# Side-chain swaps in a minibinder against an archaeal AsnC/Lrp protein

The binder covered a surface formed by a beta strand near the target's C terminus and a neighboring helix, where hydrophobic side chains lay among charged ones. The target was an archaeal transcription regulator AsnC/Lrp ligand binding domain-containing protein. The structures here were computed, and every verdict on binding was a prediction from a modeled interface, with nothing measured.

Target sequence: MAVGEGRVVAFVLCVTEIGKEYEVVEKIKDIARQVGVEVEAYVVYGEYDVAVKIVADNLKKIDKAVTMIRSIPSIMRTVTLIAAE

Starting binder, 94 residues: SIILAIDRMNKTEAKGSVIDDGVTLFTYTAELLPEKDGKKKVKVTIFEGNNKLGFIIVDSPDKVYKEVSKIIKDEEDLEYLAESVQFAARQLLS

A model of the two together, with the target as the first chain:
């Protein structure tokens, strides 16, 4: 099995403090640059406030990115969906 | 296709699911146990439907595979479930 081949895709759905949604999006983009992952992040309406798509070389980078995202003080809850195959 | 869904509900609790083509194969709950002597441990309880398959307790994410292998014998199931549980444990222990 070729280790590190292919891309890992994850989606992170965030609940944020009211009025902090765009700040959170910008911080997530900064984190993505720091970790070296591709990211799309949007303020959304509905049950969640921010939706994030992350594409990375491996699960370690996904883990690092999500760990940094959850440390943003204005994020109250996250749900992570990882496409494992 | 396999999806690993991890809900980090708060600082001490997470839940997860292993889903194959829309069918949930396994679920688990993970909880950070009360800290003792500065040491953190996570308890993870694993289910198949309403059937409790067992639980593990780990103080490090890298111990998850060995512990889950005591419960899950199918290699593919083990690989996906242990990966998801390891992800959750790392988040709770960090």
């Amino acid at each position: 099995m070729a280790v590190g081949e292919g891309r890992v895709v994850a989606f992170v759905l965030c609940v944020t403090e009211i009025g902090k949604e765009y700040e959170v999006v910008e911080k997530i983009k900064d984190i993505a640059r720091q970790v070296g992952v591709e990211v799309e992040a949007y303020v959304v309406y509905g049950e969640y406030d921010v939706a994030v798509k992350i594409v990375a070389d491996n699960l370690k980078k996904i883990d690092k990115a999500v760990t940094m995202i959850r440390s943003i003080p204005s994020i109250m809850r996250t749900v992570t969906l990882i496409a494992a195959e | 296709s396999i999806i690993l869904a991890i809900d980090r509900m708060n600082k001490t609790e997470a839940k997860g699911s292993v889903i194959d083509d829309g069918v949930t194969l396994f679920t688990y709950t993970a909880e950070l146990l009360p800290e003792k002597d500065g040491k953190k441990k996570v308890k993870v309880t694993i289910f198949e439907g309403n059937n409790k398959l067992g639980f593990i307790i780990v103080d490090s994410p890298d111990k998850v595979y060995k512990e889950v292998s005591k419960i899950i014998k199918d290699e593919e199931d083990l690989e996906y479930l242990a990966e998801s549980v390891q992800f959750a444990a790392r988040q709770l222990l960090s």

The binder's first strand paired with the target's strand through backbone hydrogen bonds, from target T78 to A84. Its second helix lay alongside, setting binder F87 against target D63, V66, T80 and I82. Each mutant was made from the best design so far, called the reference, and compared with it.

Mutant 1. With Q91L, predicted binding was weaker. Binder Q91, near the end of the second helix, had only grazed target V66 and R70, yet with leucine the binder could not be placed reliably. Leucine cannot form side-chain hydrogen bonds, which may have mattered beside an arginine. The starting design remained the reference.

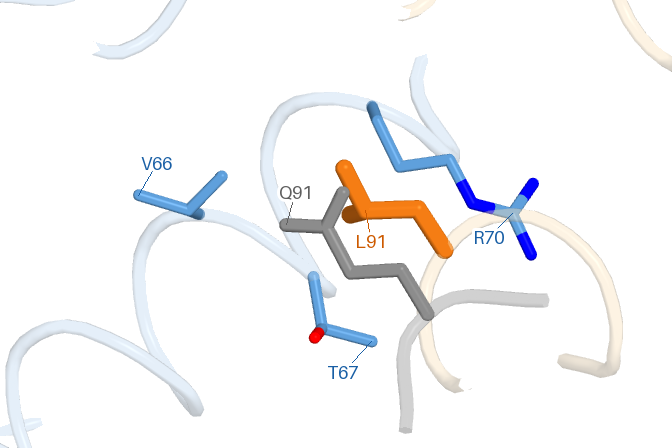
Binder swap Q91L, with the old side chain in gray, the new one in orange, and target V66, T67 and R70 in blue. These views use one predicted model apiece and draw its polar contacts as dashes; the text counts only contacts that most of the models share.

Mutant 2. M9P was predicted to be neutral and was not kept. In the loop after the binder's first strand, methionine had brushed target M76 and R77, and proline brushed only R77. So marginal a contact probably left little to gain or lose.

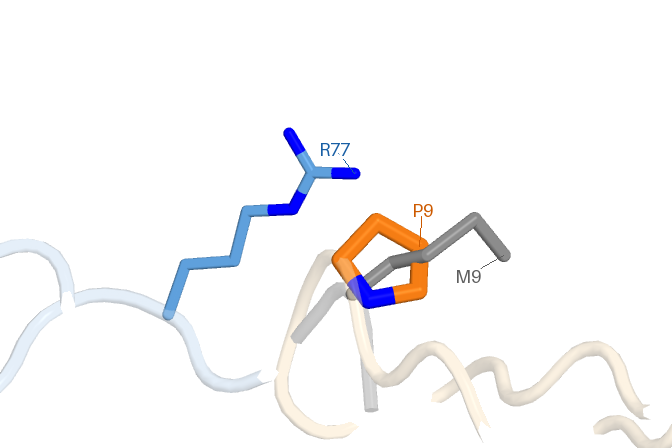
Binder swap M9P near target R77.

Mutant 3. I2V/L4F/M9V/E83S left predicted binding about the same. On the binder's strand, V2 gained a backbone hydrogen bond to target E85 but stopped packing against it, and the larger F4 reached target V3 and I82 as well as A84. Binder V9 made no lasting contact, while S83 on the helix touched target V3 instead of L59. Elsewhere, binder F87 reached target I62 and binder Q91 bonded to target D63, but binder Y80 left target A84. Gains and losses may have canceled, and the reference stood.

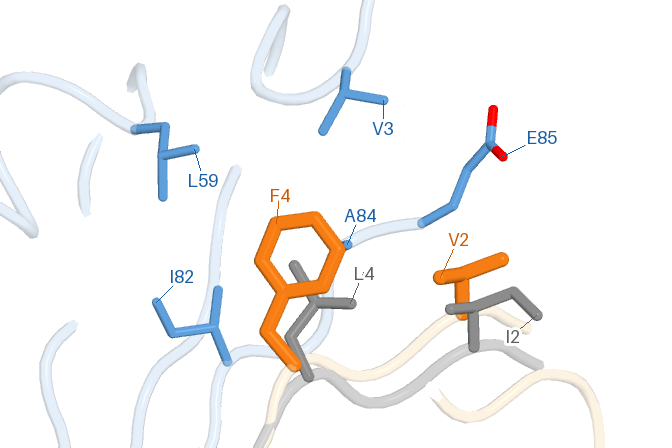
Binder swaps L4F and I2V, with target V3, L59, I82, A84 and E85.

Mutant 4. Q91E was predicted to be neutral, so glutamine stayed. Glutamate skimmed target V66 and R70 just as glutamine had, although binder I2 lost its packing on target E85. Set beside the leucine result, this suggested that a polar side chain of glutamine's shape suited the position.

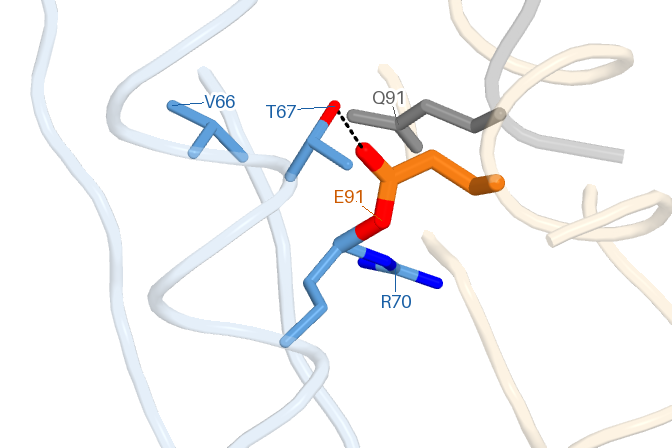
Binder swap Q91E beside target V66, T67 and R70.

Mutant 5. E76R made predicted binding stronger and entered the reference. Neither residue at this position on the binder's second helix held a steady contact with the target, so the contacts did not explain the gain. Trading a negative charge for a positive one may have suited the target's acidic C-terminal end.

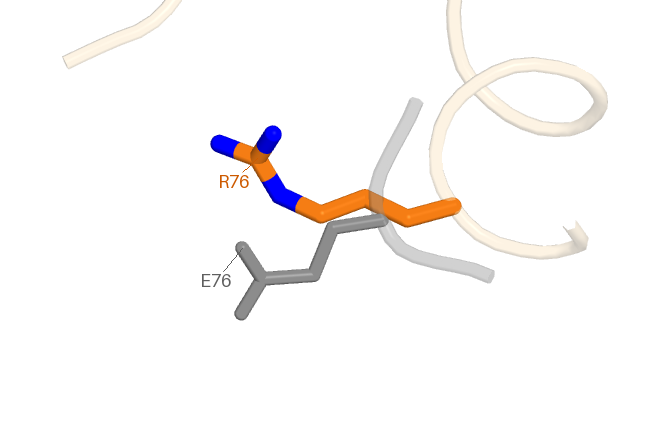
Binder swap E76R, with no target residue close enough to be drawn.

Mutant 6. L4V/E79F was predicted to be strongly deleterious and was dropped. Binder L4 had paired its backbone with target I82, and binder E79, on the second helix, had rested on target V3 and hydrogen-bonded to its backbone. The mutant gave no trustworthy model of the complex, and this pair alone could not show which swap was responsible.

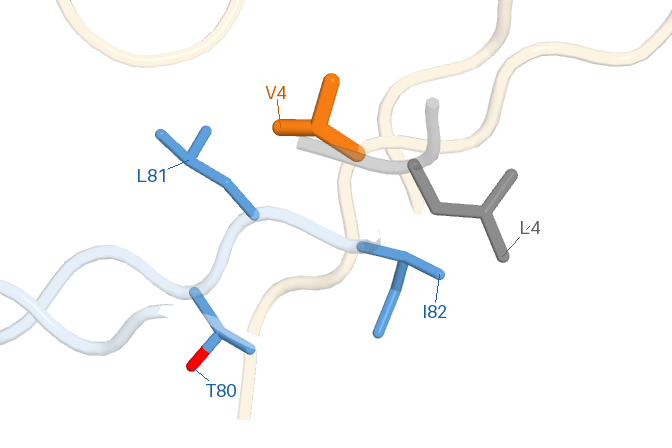
Binder swap L4V, with target T80, L81 and I82.

Mutant 7. With L4V alone, predicted binding was again much weaker and the binder's placement uncertain. This swap was therefore enough for a large loss, leaving the effect of E79F unknown. Valine can make the same backbone bond to target I82 and generally suits strands, so its shorter reach was the likelier problem. Leucine stayed.

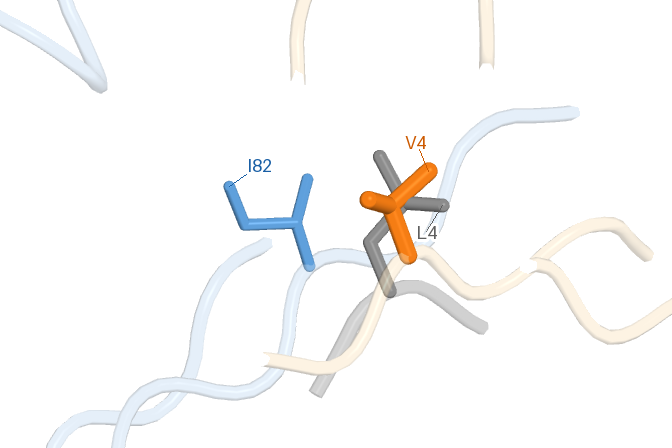
Binder swap L4V opposite target I82.

Mutant 8. E83T made little difference to predicted binding and was set aside. Glutamate on the binder's helix had leaned on target L59, whereas threonine leaned on target V3, apparently an even trade of hydrophobic neighbors.

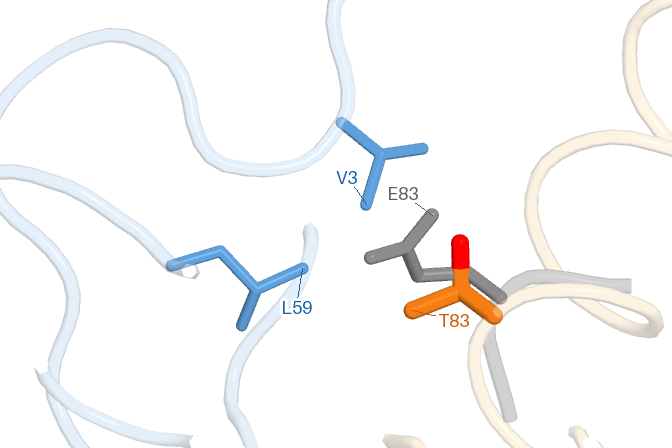
Binder swap E83T, with target V3 and L59.

Mutant 9. For R8F, predicted binding was much stronger. Binder R8, at the end of the first strand, had held its positive charge close to target R70. Phenylalanine kept the packing on R70 and the backbone bond to target T78, probably replacing repulsion with a ring that suits arginine's flat, charged group. The binder's helix also gained contacts: E83 with target V3, F87 with target I62, and Q91 with the backbone of target D63. This mutant became the reference.

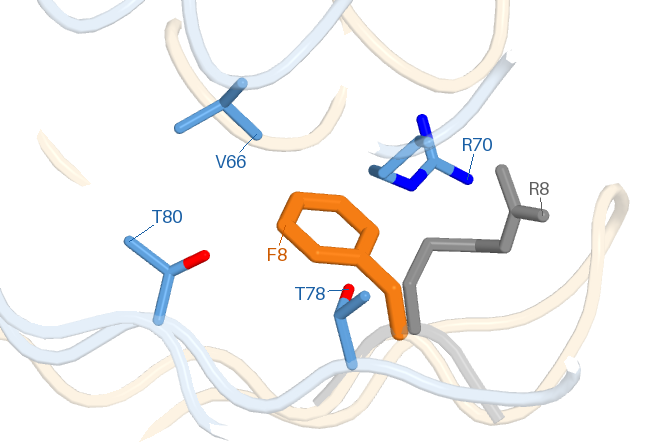
Binder swap R8F among target V66, R70, T78 and T80.

Mutant 10. D7Y/F87G was predicted to be highly deleterious and was discarded. On the strand, binder D7 had formed a salt bridge with target R77 and touched V79, while binder F87 had nestled among target L59, I62, D63, V66, T80 and I82. No dependable arrangement emerged for the mutant. Glycine would leave that largely hydrophobic patch unfilled and could loosen the helix, but the loss of aspartate's charge may also have contributed.

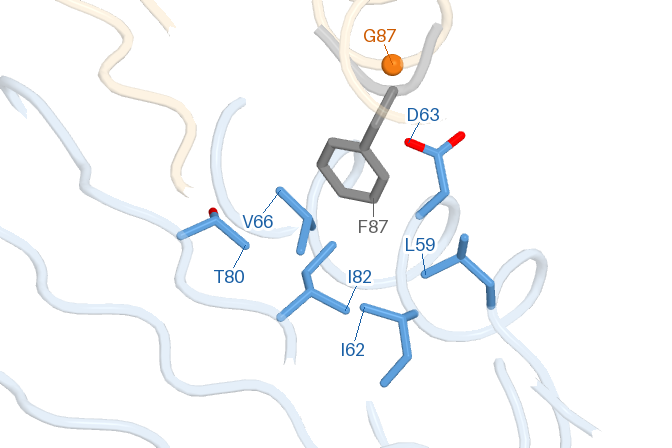
Binder swap F87G, with target L59, I62, D63, V66, T80 and I82.

Mutant 11. A5Q/I6N/E79K/R90E gave much weaker predicted binding and was not kept. On the binder's strand, Q5 added packing on target V79 and L81, and N6 retained the backbone bond to target T80. On its helix, K79 lost hold of target V3, as did Y80 and E83, while E90 put a like charge beside target D63 where arginine had made a salt bridge. That repulsion and the loosening around V3 were plausible causes, though neither was isolated.

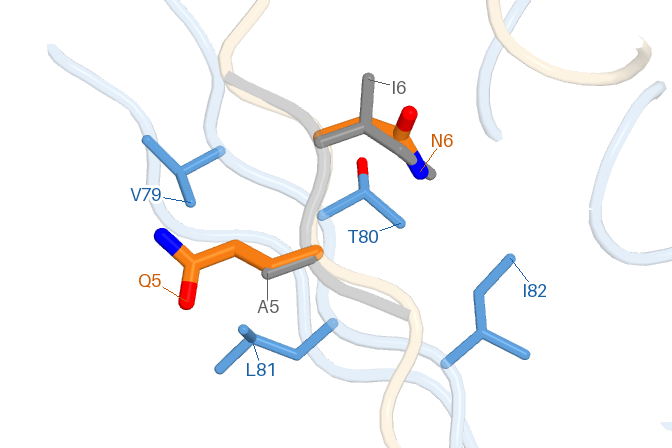
Binder swaps I6N and A5Q along target V79, T80, L81 and I82.

Mutant 12. After K11E/Q91D, predicted binding was far weaker, and the reference held. Binder K11, in a loop, had bonded to the backbone of target R70. Binder Q91 was by now closely engaged, hydrogen-bonding to target D63, T67 and R70 and resting against V66. The mutant's position on the target was unresolved, but aspartate may have been too short to preserve that network. The charge reversal at binder position 11 could have shared the blame.

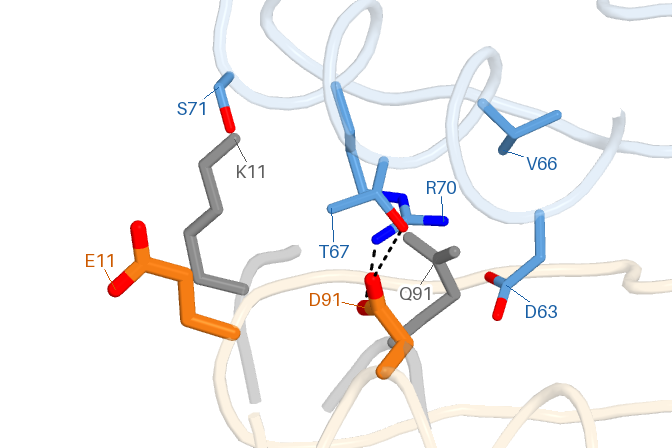
Binder swaps Q91D and K11E, with target D63, V66, T67, R70 and S71.

Mutant 13. S1H was predicted to be neutral and was left behind. At the binder's N terminus, serine and histidine alike scarcely reached target E85. Binder I2 gained a backbone bond to that residue, without evident benefit.

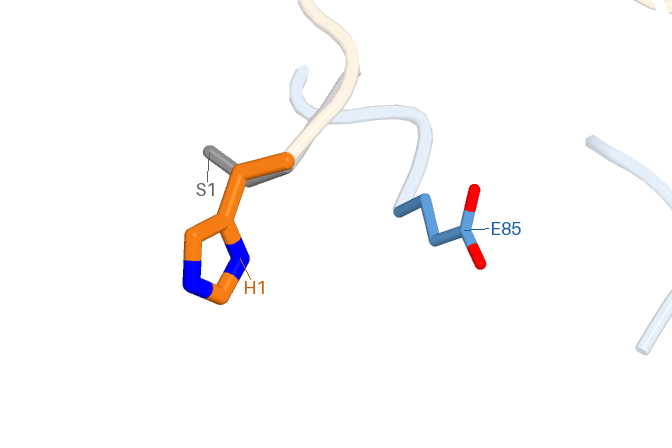
Binder swap S1H near target E85.

Mutant 14. The combination I6H/K11N/E79I/Q91S was predicted to be strongly deleterious and was rejected. Binder H6 preserved the backbone pairing with target T80, but binder N11 and I79 lost the hydrogen bonds to the backbones of target R70 and V3, respectively. The short binder S91 still bonded to target R70 but no longer reached D63, V66 or T67. Thinning these polar contacts probably hurt, though no swap could be singled out.

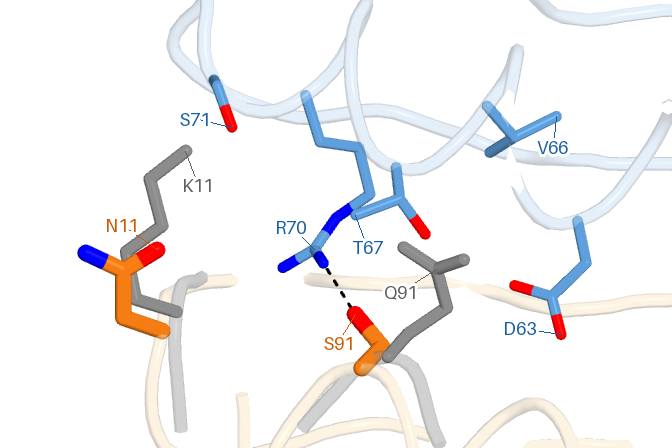
Binder swaps Q91S and K11N, with target D63, V66, T67, R70 and S71.

Mutant 15. Q91Y made predicted binding much weaker. Tyrosine lay against target R70 but made none of glutamine's hydrogen bonds. Binder F87 also lost target I62 and V66, and binder E83 lost target V3, as though the bulky ring had shifted the helix. This lone swap showed how sensitive position 91 was, and glutamine was retained.

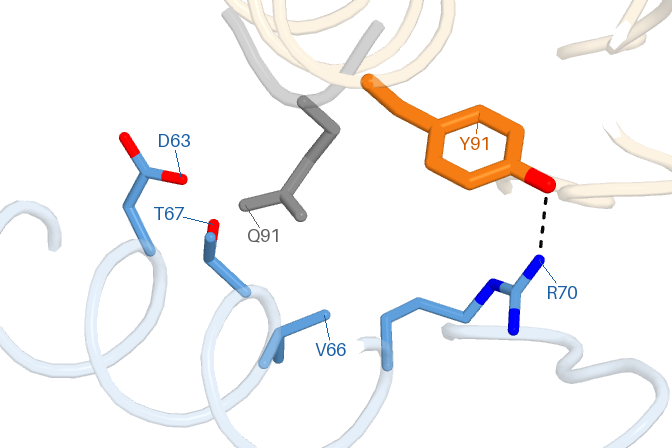
Binder swap Q91Y beside target D63, V66, T67 and R70.

Mutant 16. L4F/E83T was predicted to be beneficial and was carried forward. Binder F4 kept its backbone bond and extended its packing from target A84 to V3 and I82, while binder T83 kept target V3 and gave up L59. Binder I2 gained a backbone bond to target E85, although binder I3 and Y80 lost packing on target A83 and A84, respectively. The ring's wider hydrophobic reach may have helped, but E83T had been tested alone only in an earlier reference, so the credit stayed with the pair.

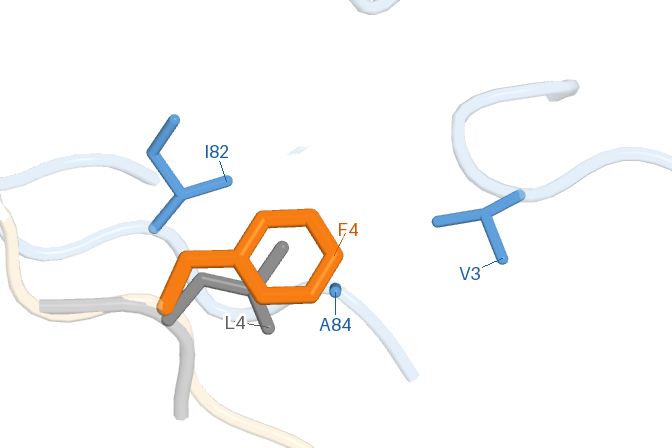
Binder swap L4F, with target V3, I82 and A84.

Mutant 17. With I2V/F4L/M9P/R90S, predicted binding was stronger, giving a new reference. Binder V2 kept isoleucine's contacts with target A84 and E85, and binder P9 stayed peripheral. The restored L4 packed against target I82 and A84 without reaching V3, and binder S90 replaced the salt bridge to target D63 with a hydrogen bond. Binder I3 now lay against target L81 and A83, and binder Y80 regained target A84, while the backbone of binder Q91 lost its bond to target R70. Together, the smaller side chains may have let strand and helix settle better.

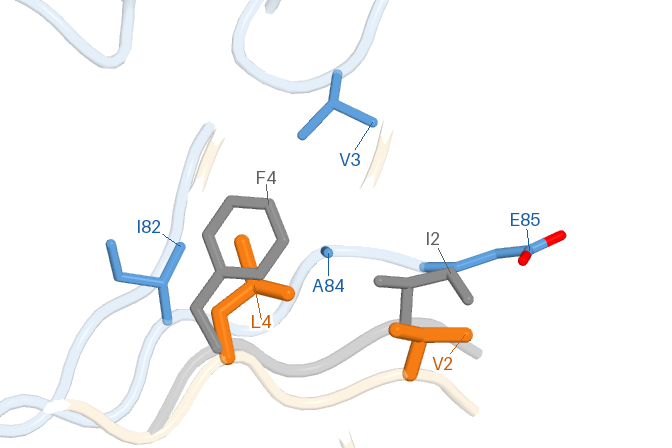
Binder swaps F4L and I2V, with target V3, I82, A84 and E85.

Mutant 18. V2I/F87W was predicted to be highly deleterious and was not adopted. Binder I2 lost its contacts with target E85, and binder W87 gained a hydrogen bond to target D63 but lost I62. Binder Q91 also slipped off target V66, and binder I3 off target L81. Since isoleucine had served at position 2 in earlier references, an oversized tryptophan was the likelier cause, though it was not tested alone.

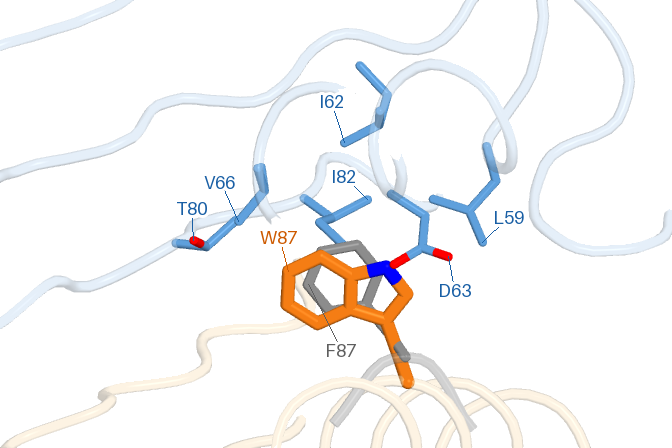
Binder swap F87W among target L59, I62, D63, V66, T80 and I82.

The best design overall was mutant 17, which differed from the start by I2V/R8F/M9P/E76R/E83T/R90S. Its predicted binding was much stronger than the starting design's, and its interface was modeled with confidence. In that model, binder R76 formed a salt bridge with target E85, a contact not seen when the swap was introduced.

Final binder: SVILAIDFPNKTEAKGSVIDDGVTLFTYTAELLPEKDGKKKVKVTIFEGNNKLGFIIVDSPDKVYKEVSKIIKDERDLEYLATSVQFAASQLLS

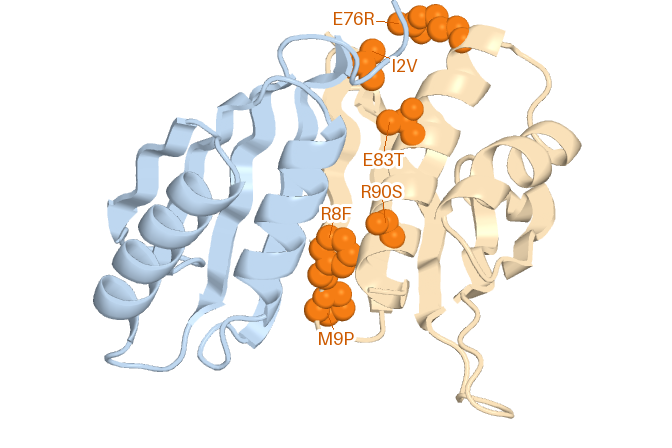
The whole final complex, with the target in pale blue, the binder in pale orange and the side chains that differ from the start as orange spheres.

Against this target, the predictions favored a binder strand paired through the backbones of positions 2, 4, 6 and 8. Position 4 was best served by a hydrophobic side chain with some reach, leucine or phenylalanine, and position 8 by an uncharged aromatic ring against target R70. On the binder's helix, they favored F87 on the patch around target I62, V66 and I82, and Q91 bonding to target D63, T67 and R70. Arginine was preferred to glutamate at binder position 76. The best design also kept binder D7, K11 and E79, though these were only ever changed alongside other residues, while binder positions 1, 9 and 83 tolerated variation.

The predictions disfavored valine at binder position 4, arginine at position 8, and leucine or tyrosine at position 91. Less certainly, because the evidence came from combined swaps, they also argued against glycine or tryptophan at position 87, a short side chain at position 91, and a negative charge at position 90 facing target D63.